# Side-chain swaps in a nanobody against an outer membrane usher protein

The target is an outer membrane usher protein from Gammaproteobacteria, possibly a single domain of it.

Target sequence: MLIFETVQGQSAIMNIVRSDGKNIPFAADIYDEQNNIIGNVGQGGQAFVRGIEQEGNIRITWIEEGKPVSCFAHYQQNTTSEKIAQSIILNGLRCQIQ

Starting nanobody, numbered sequentially rather than by an antibody scheme: QVKLEESGGGLVQAGGSLRLSCAASGRTFSNLVMGWFRQTPGKERELVAAILAGGSGTHYADSVKGRFTISRDNAKSTVYLQMNSLKPEDTAVYYCAADDVGTNDKYWGPGTQVTVSS

Predicted starting complex, target first:
Amino acid sequence: MLIFETVQGQSAIMNIVRSDGKNIPFAADIYDEQNNIIGNVGQGGQAFVRGIEQEGNIRITWIEEGKPVSCFAHYQQNTTSEKIAQSIILNGLRCQIQ
Amino acid sequence: QVKLEESGGGLVQAGGSLRLSCAASGRTFSNLVMGWFRQTPGKERELVAAILAGGSGTHYADSVKGRFTISRDNAKSTVYLQMNSLKPEDTAVYYCAADDVGTNDKYWGPGTQVTVSS
């Protein structure tokens, strides 16, 4: 049950790296804090996501050596964020393996 | 809370094909990482293939790459394993598995026998 609207589907292009320096595998799923899939990782750790807030956490999940693996990243929009059309660009997102 | 049931196993000659299905009942299928494992007597259960909840990310054991394809249909709450170019060493009980990584809940089906004759 929703008693208020979520943010109006703000879109972003996220450039994401693992904190250990390795690449996130292509097609990894990206989840918001409500466990909704909001996008997936493309080539080079770049992802198009929808429905983000001003600030929040994402979980990125892929399969590594036969097992689900996740990392977590925090994002925050700021006044210096670049934009392309209605999407903001978020650079330097570091995703911490847990 | 999630119940899994495999079907499609059986006896097939080497070089043949089978398609396994796994029907899930319960909620949240679209949030589950799904997989197929197999086990022969006296050995540990090994991962064969897995597919991410979003449907695009897949993983295969080296021994089946190029021969097996995992897919899912979230509307039918079903995951599939298409097995082509079967070899006698593919003979095993195949288990459907589900993993809710967000809650760390794991579910298994009862398994279906695949026997590949030479």

All structures and binding outcomes here are computed, and none has been measured.

## Step 1: Leucine in place of Asp99

Leucine replaces the binder's Asp99, a CDR3 residue that only grazes the target's Pro68. What the swap does, basically, is sharply reduce predicted binding. The variant has no reliably modelled pose, and so faint a contact does not explain the loss. The starting design remains the incumbent, the best so far and the base for the next swap.

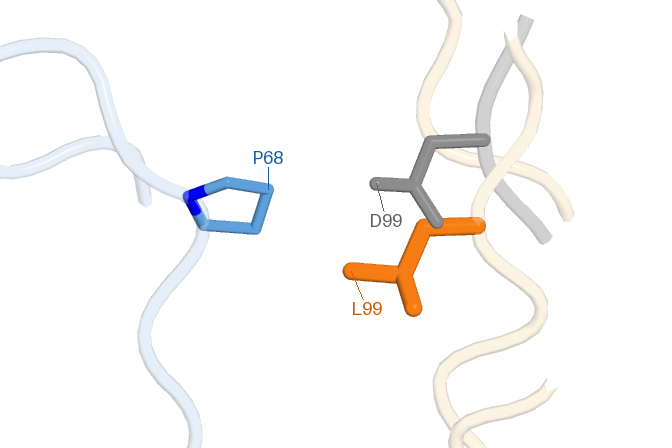
Leucine (orange) in place of the binder's Asp99 (gray), beside target Pro68 (blue). Throughout, dashed lines are the polar contacts of just the one model drawn; some don't hold up in repeat predictions, and the text doesn't count them.

## Step 2: Lysine in place of Ala53

Lysine replaces Ala53 in CDR2, whose backbone hydrogen-bonds to the target's Asp29. With this swap, the binder is expected to bind far less tightly. No convincing complex emerges, so alanine stays. A positive charge near an aspartate looks attractive, but there is probably no room for so long a side chain.

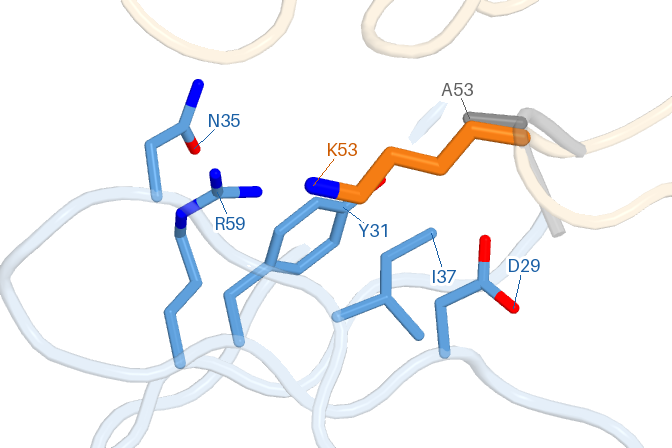
Lysine in place of Ala53, overlaid on the incumbent's pose near target Asp29, Tyr31 and Ile37.

## Step 3: Glutamine in place of Gly102

Gly102 in CDR3 lightly brushes the target's Asn35 and Arg59. For glutamine in its place, the predicted call: far worse. The binder can no longer be placed with confidence, and the swap is dropped. A long polar side chain may fit poorly against the target in this design.

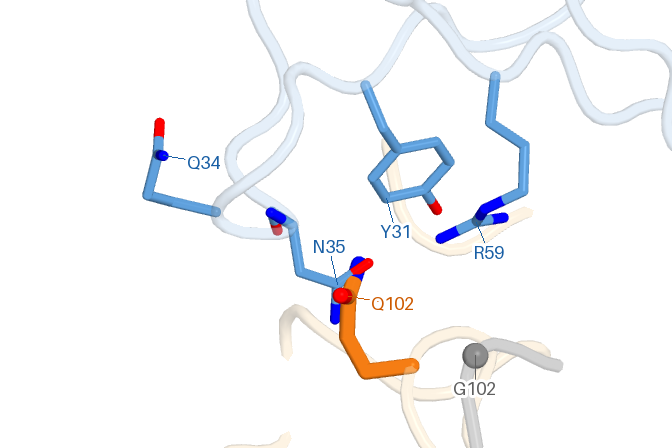
Glutamine in place of Gly102, overlaid on the incumbent's pose near target Asn35 and Arg59.

## Step 4: Glutamine in place of Leu52

Glutamine replaces Leu52 in CDR2, which nestles against the target's Ala28, Asp29, Trp62 and Ile63. What this does is greatly weaken modelled binding. The pose becomes uncertain, and leucine stays. The patch is largely nonpolar, so an amide would probably shed water there without gaining enough hydrogen bonds in return.

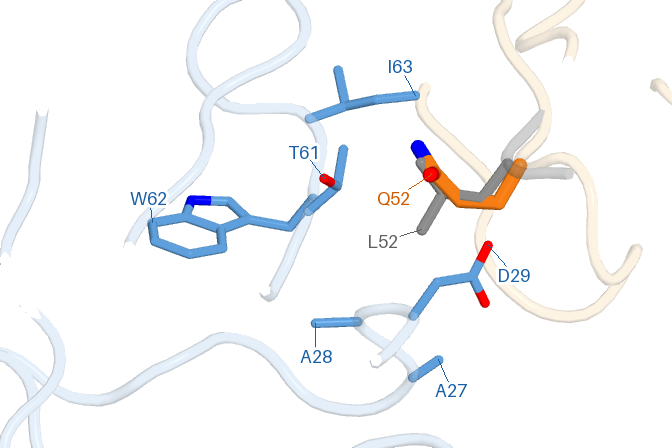
Glutamine in place of Leu52, overlaid on the incumbent's pose near target Ala28, Trp62 and Ile63.

## Step 5: Glycine in place of Ala53

Glycine removes the methyl group of the binder's Ala53, which bonds through its backbone to target Asp29. With glycine here, the binder is expected to bind more tightly, and this variant becomes the incumbent.

The backbone bond survives, and contacts shift elsewhere. Binder Ser30 gains a backbone hydrogen bond to target Tyr31, binder Val33 meets target Ile63, and binder Val101 moves from target Pro68 to Tyr31. Losing the methyl, or gaining glycine's flexibility, probably lets the loops settle more snugly.

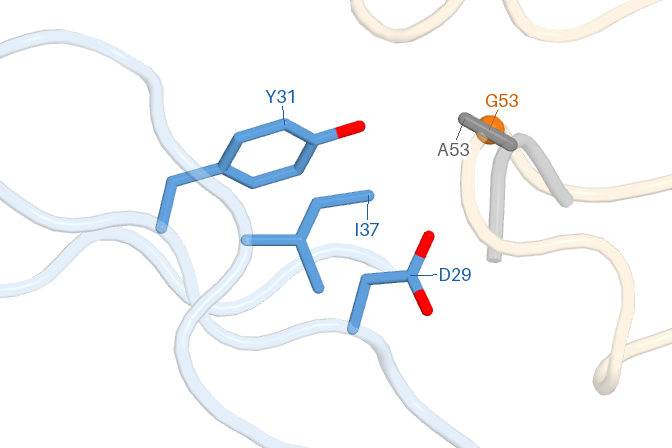
Glycine in place of Ala53, with target Asp29, Tyr31 and Ile37.

## Step 6: Isoleucine in place of Asp99

The binder's Asp99 now rests against target Pro68. For isoleucine in its place, the computed call: worse. Isoleucine still touches that proline, but binder Val33 loses its contact with target Ile63. Both branched hydrophobic replacements have fared poorly, suggesting that aspartate helps position the neighbouring loops. It stays.

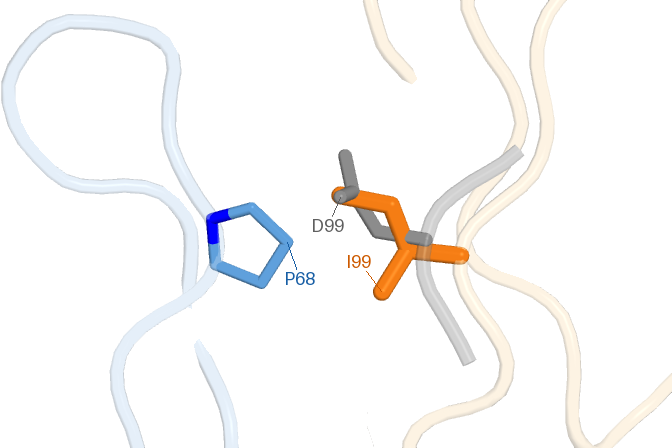
Isoleucine in place of Asp99, with target Pro68.

## Step 7: Histidine in place of Gly53

Histidine replaces the binder's Gly53, a backbone hydrogen-bond partner of target Asp29. What the swap does is cut predicted binding steeply. No dependable pose is found, and glycine stays. The ring probably crowds a spot where the backbone must come close to the target.

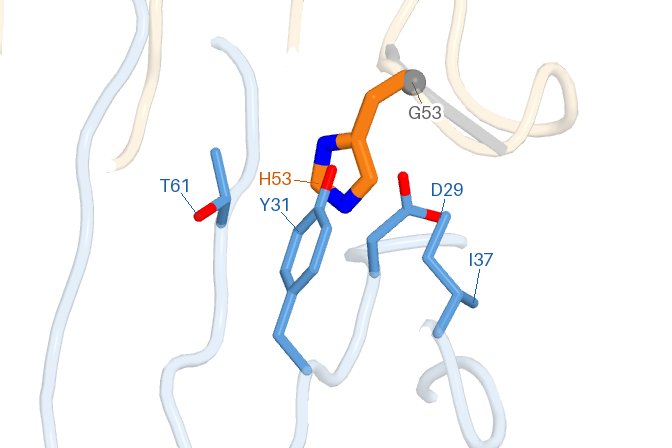
Histidine in place of Gly53, overlaid on the incumbent's pose near target Asp29, Tyr31 and Thr61.

## Step 8: Methionine in place of Leu52

Methionine replaces the binder's Leu52, which in the incumbent lies against target Thr61, Trp62 and Ile63. With methionine, the binder is expected to bind much less tightly. Its placement is unresolved, and leucine is kept. Since methionine is also nonpolar, the patch seems to require leucine's branched shape as well as its greasiness.

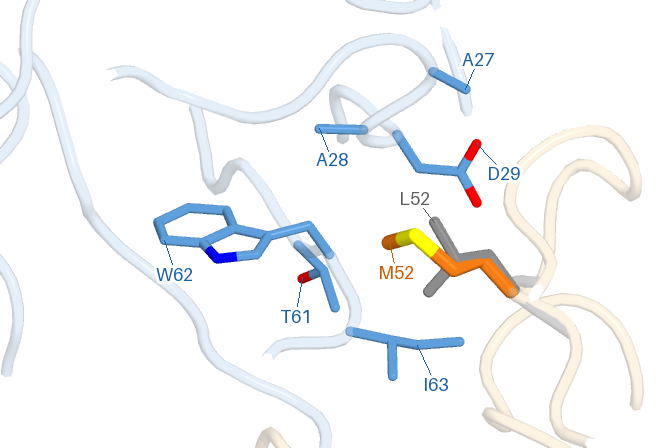
Methionine in place of Leu52, overlaid on the incumbent's pose near target Thr61, Trp62 and Ile63.

## Step 9: Leucine in place of Gly57

Gly57 in CDR2 makes only glancing contact with target Ala27 and Ile63. For leucine in its place, the modelled call: far worse. There is no trustworthy complex to inspect, and the incumbent stands. Although both target neighbours are nonpolar, leucine's branched bulk may be hard to accommodate between them.

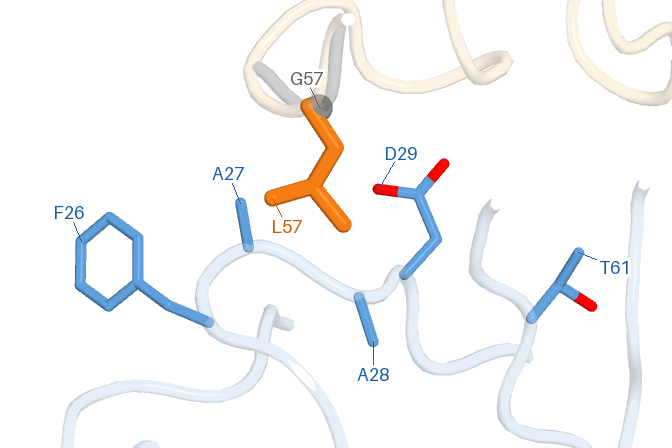
Leucine in place of Gly57, overlaid on the incumbent's pose near target Phe26, Ala27 and Ala28.

## Step 10: Phenylalanine in place of Gly54

Phenylalanine replaces Gly54, another CDR2 residue whose backbone hydrogen-bonds to target Asp29. What it does, basically, is reduce computed binding by a wide margin. The variant finds no clear binding position and is set aside. A large ring plausibly pushes the loop away from the aspartate.

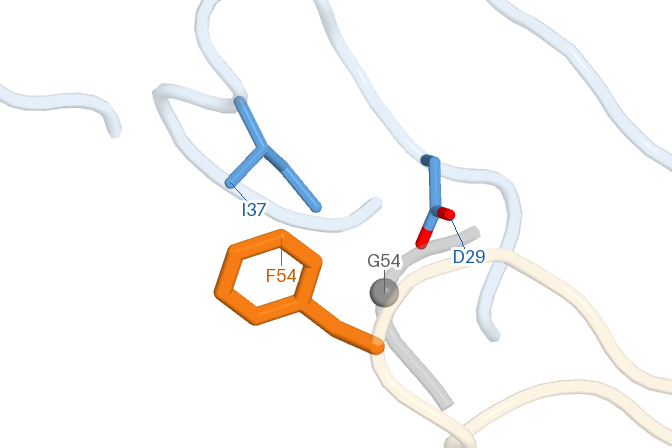
Phenylalanine in place of Gly54, with target Asp29 and Ile37.

## Step 11: Glutamine in place of Gly57

Glutamine replaces the binder's Gly57, which skims target Ala27 and Ile63. With this swap, the binder is expected to bind about as tightly, so the incumbent is unchanged.

Glutamine lies against target Ile63 and hydrogen-bonds to its backbone, while binder Ser56 gains a bond to target Asp29. That polar tip may be why glutamine is tolerated where leucine is not, though the cost of immobilising it may cancel any benefit.

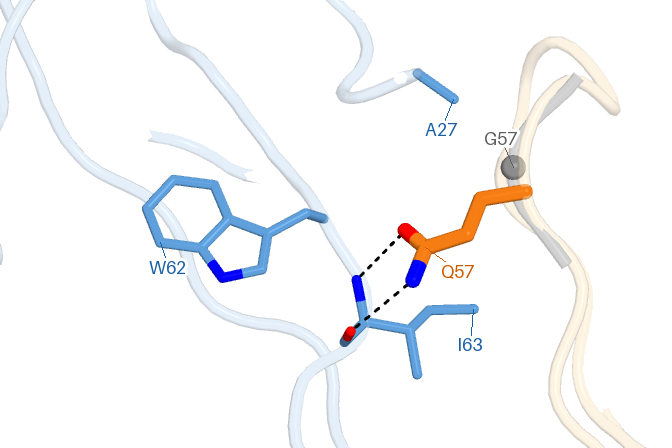
Glutamine in place of Gly57, with target Ala27, Trp62 and Ile63.

## Step 12: Glutamine in place of Val33

Val33 in CDR1 sits against target Ile63 and Pro68. For glutamine in its place, the predicted call: much worse. No credible pose results, and valine stays. A longer, polar side chain is probably a poor match for these two nonpolar partners.

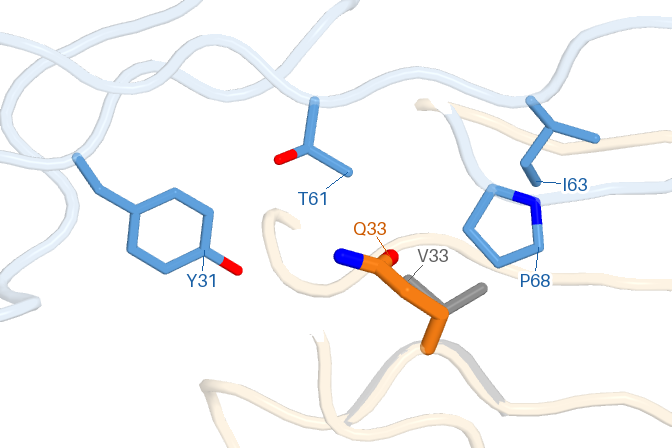
Glutamine in place of Val33, overlaid on the incumbent's pose near target Ile63 and Pro68.

## Step 13: Serine in place of Gly54

Serine replaces the binder's Gly54, which holds target Asp29 through its backbone alone. What this swap does is greatly boost predicted binding, and the new incumbent carries both Gly53 and Ser54.

Serine keeps the backbone bond and adds side-chain hydrogen bonds to target Asp29 and Asn40. Nearby, binder Ser56 gains contact with target Ala27 and its own bond to Asp29. A hydroxyl seems small enough to fit where phenylalanine's ring does not, extending the polar network around the carboxylate.

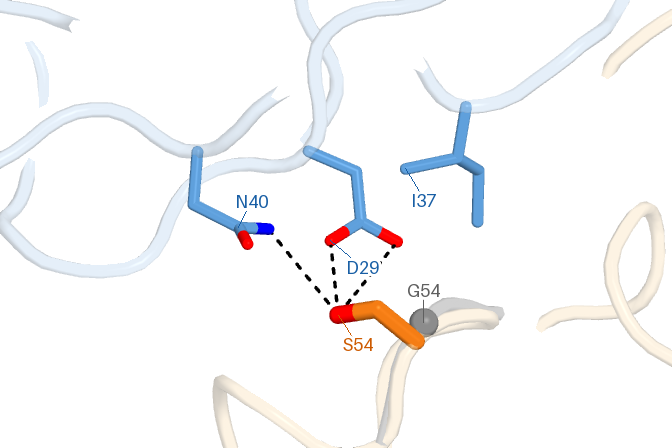
Serine in place of Gly54, with target Asp29, Ile37 and Asn40.

## Step 14: Lysine in place of Gly53

Lysine replaces the binder's Gly53, which still bonds through its backbone to target Asp29, now with Ser54 beside it. With lysine, the binder is expected to bind far less tightly. The complex cannot be modelled reliably, so glycine stays. The added hydrogen bonds next door apparently cannot make up for crowding here.

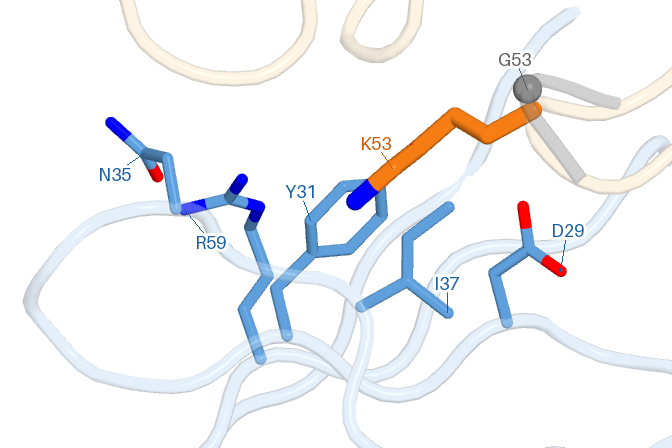
Lysine in place of Gly53, overlaid on the incumbent's pose near target Asp29, Tyr31 and Ile37.

## Step 15: Glutamine in place of Gly57, alongside Ser54

The incumbent's Gly57 still only just reaches target Ala27 and Ile63. For glutamine in this setting, the computed call: no real difference. It again leans on target Ile63 and bonds to its backbone, and binder Asn31 picks up contact with target Asn35. As before, the extra contacts may only repay their cost, and glycine is kept.

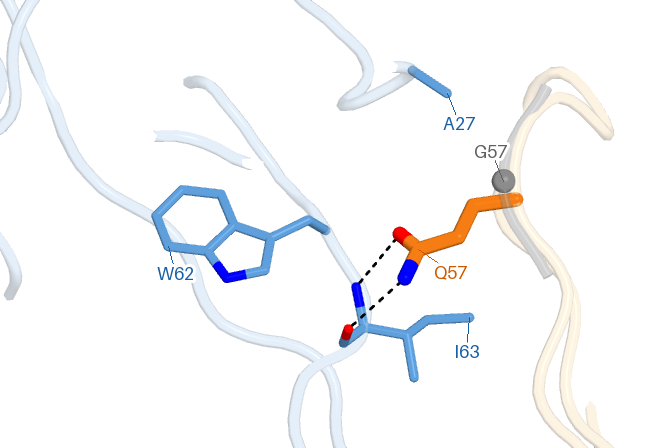
Glutamine in place of Gly57, beside target Ala27, Trp62 and Ile63.

## Step 16: Valine in place of Gly102

Valine replaces the binder's Gly102, which is in marginal contact with target Asn35 and Arg59. What valine does is improve modelled binding, and it joins Gly53 and Ser54 in the incumbent.

The new side chain rests on target Asn35, probably filling a little empty space with a compact group. Glutamine fares very differently in step 3, but that swap is made on the starting design, so side-chain chemistry may not be the whole explanation.

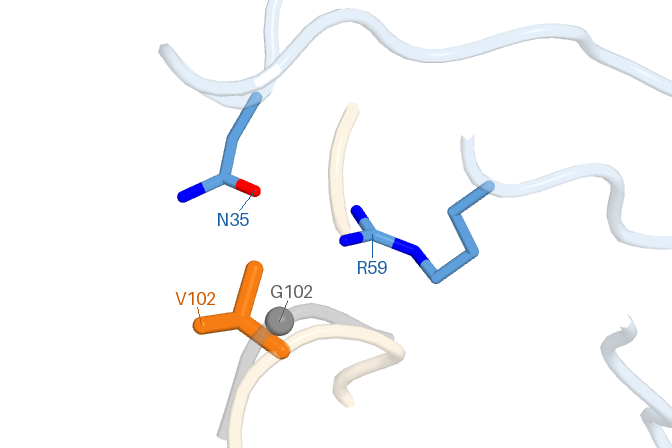
Valine in place of Gly102, with target Asn35 and Arg59.

## Step 17: Tyrosine in place of Ser56

Tyrosine replaces Ser56 in CDR2, which touches target Ala27 and hydrogen-bonds to its backbone, as well as to target Asp29 and Asn40. With tyrosine, the binder is expected to bind about as tightly as before, and serine stays. Tyrosine gives up those bonds and lies against Asn40, and this packing may offset their loss.

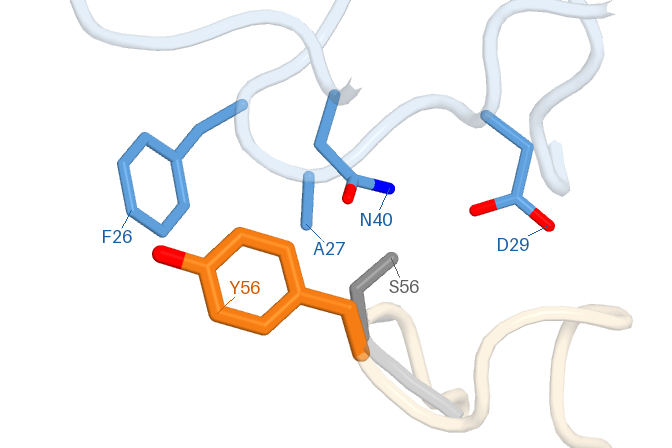
Tyrosine in place of Ser56, with target Phe26, Ala27, Asp29 and Asn40.

## Step 18: Alanine in place of Ser56

Alanine removes the hydroxyl of the binder's Ser56, a hydrogen-bond partner of target Ala27, Asp29 and Asn40. The predicted call: essentially no difference, so the incumbent stands. Alanine scarcely reaches Ala27 and Asn40 and puts nothing in place of the lost bonds. Those bonds therefore seem to contribute little, perhaps because water serves the same groups equally well.

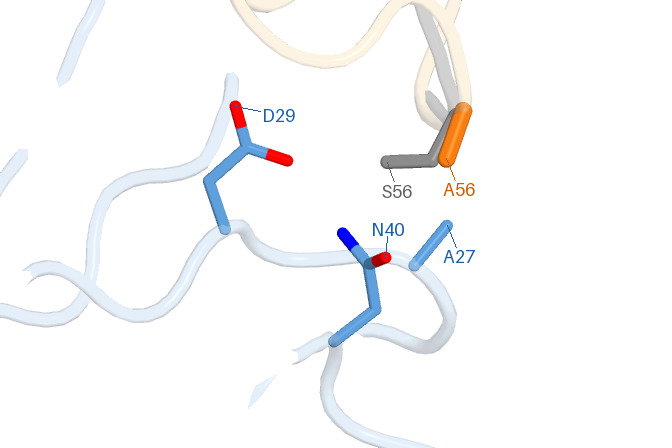
Alanine in place of Ser56, with target Ala27, Asp29 and Asn40.

## Step 19: Aspartate in place of Leu52

Aspartate replaces the binder's Leu52, now in contact with target Ala28, Asp29, Thr61, Trp62 and Ile63. What this does is severely reduce predicted binding. No well-defined pose remains, and leucine is kept. Aspartate would probably bury a charge on a mostly nonpolar patch, next to the like charge of target Asp29.

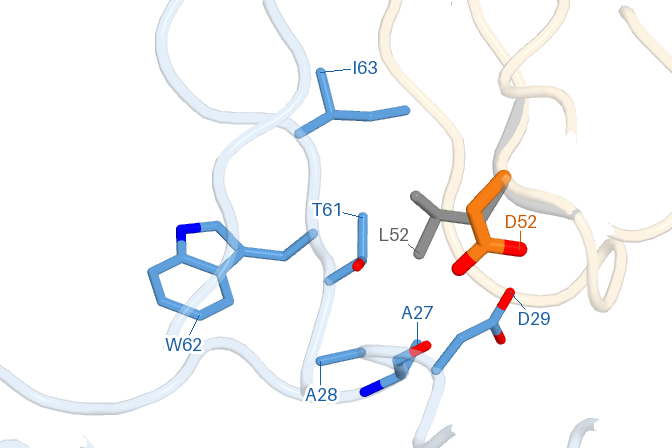
Aspartate in place of Leu52, overlaid on the incumbent's pose near target Asp29, Trp62 and Ile63.

## The design with Gly53, Ser54 and Val102

The best design overall has glycine in place of Ala53, serine in place of Gly54 and valine in place of Gly102. It is predicted to bind far better than the starting nanobody, with a confidently modelled interface.

Final sequence: QVKLEESGGGLVQAGGSLRLSCAASGRTFSNLVMGWFRQTPGKERELVAAILGSGSGTHYADSVKGRFTISRDNAKSTVYLQMNSLKPEDTAVYYCAADDVVTNDKYWGPGTQVTVSS

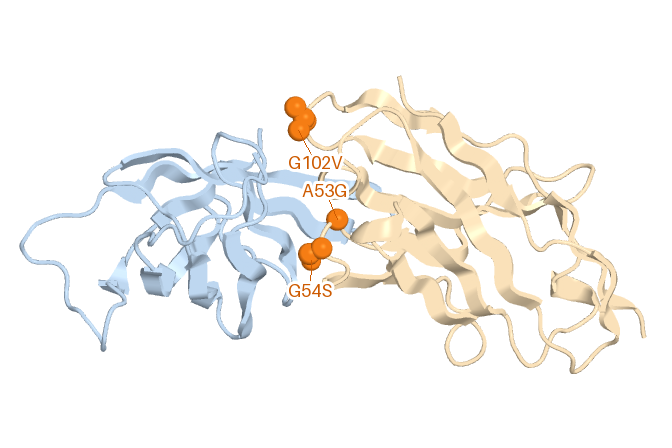
The whole final complex, with the target pale blue, the binder pale orange and the side chains that differ from the start as orange spheres.

## What this target wants from a binder

The predictions favor a closely fitted CDR2 at the heart of the interface. Binder position 52 prefers leucine against the target patch around Trp62 and Ile63. Position 53 does best as glycine, with its backbone bonded to target Asp29. Position 54 gains most from serine, whose small hydroxyl reaches target Asp29 and Asn40.

Around that core, the predictions favor binder Val33 against target Ile63 and Pro68, binder Asp99 beside Pro68, and a compact valine at 102 against target Asn35. The binder's Ser30 and Val101 also meet target Tyr31, and its Leu47 and His59 meet target Gly66, but no swap tests their importance. Binder position 56 accepts alanine or tyrosine, and 57 accepts glutamine without gain, so a modelled hydrogen bond is not necessarily a valuable one.

The swaps to avoid in the binder, according to the predictions, are bulky residues at 53 or 54, polar residues or even methionine at 52, glutamine at 33, leucine at 57, and branched hydrophobic residues at 99. Glutamine at 102 is also disfavored, at least in the starting design.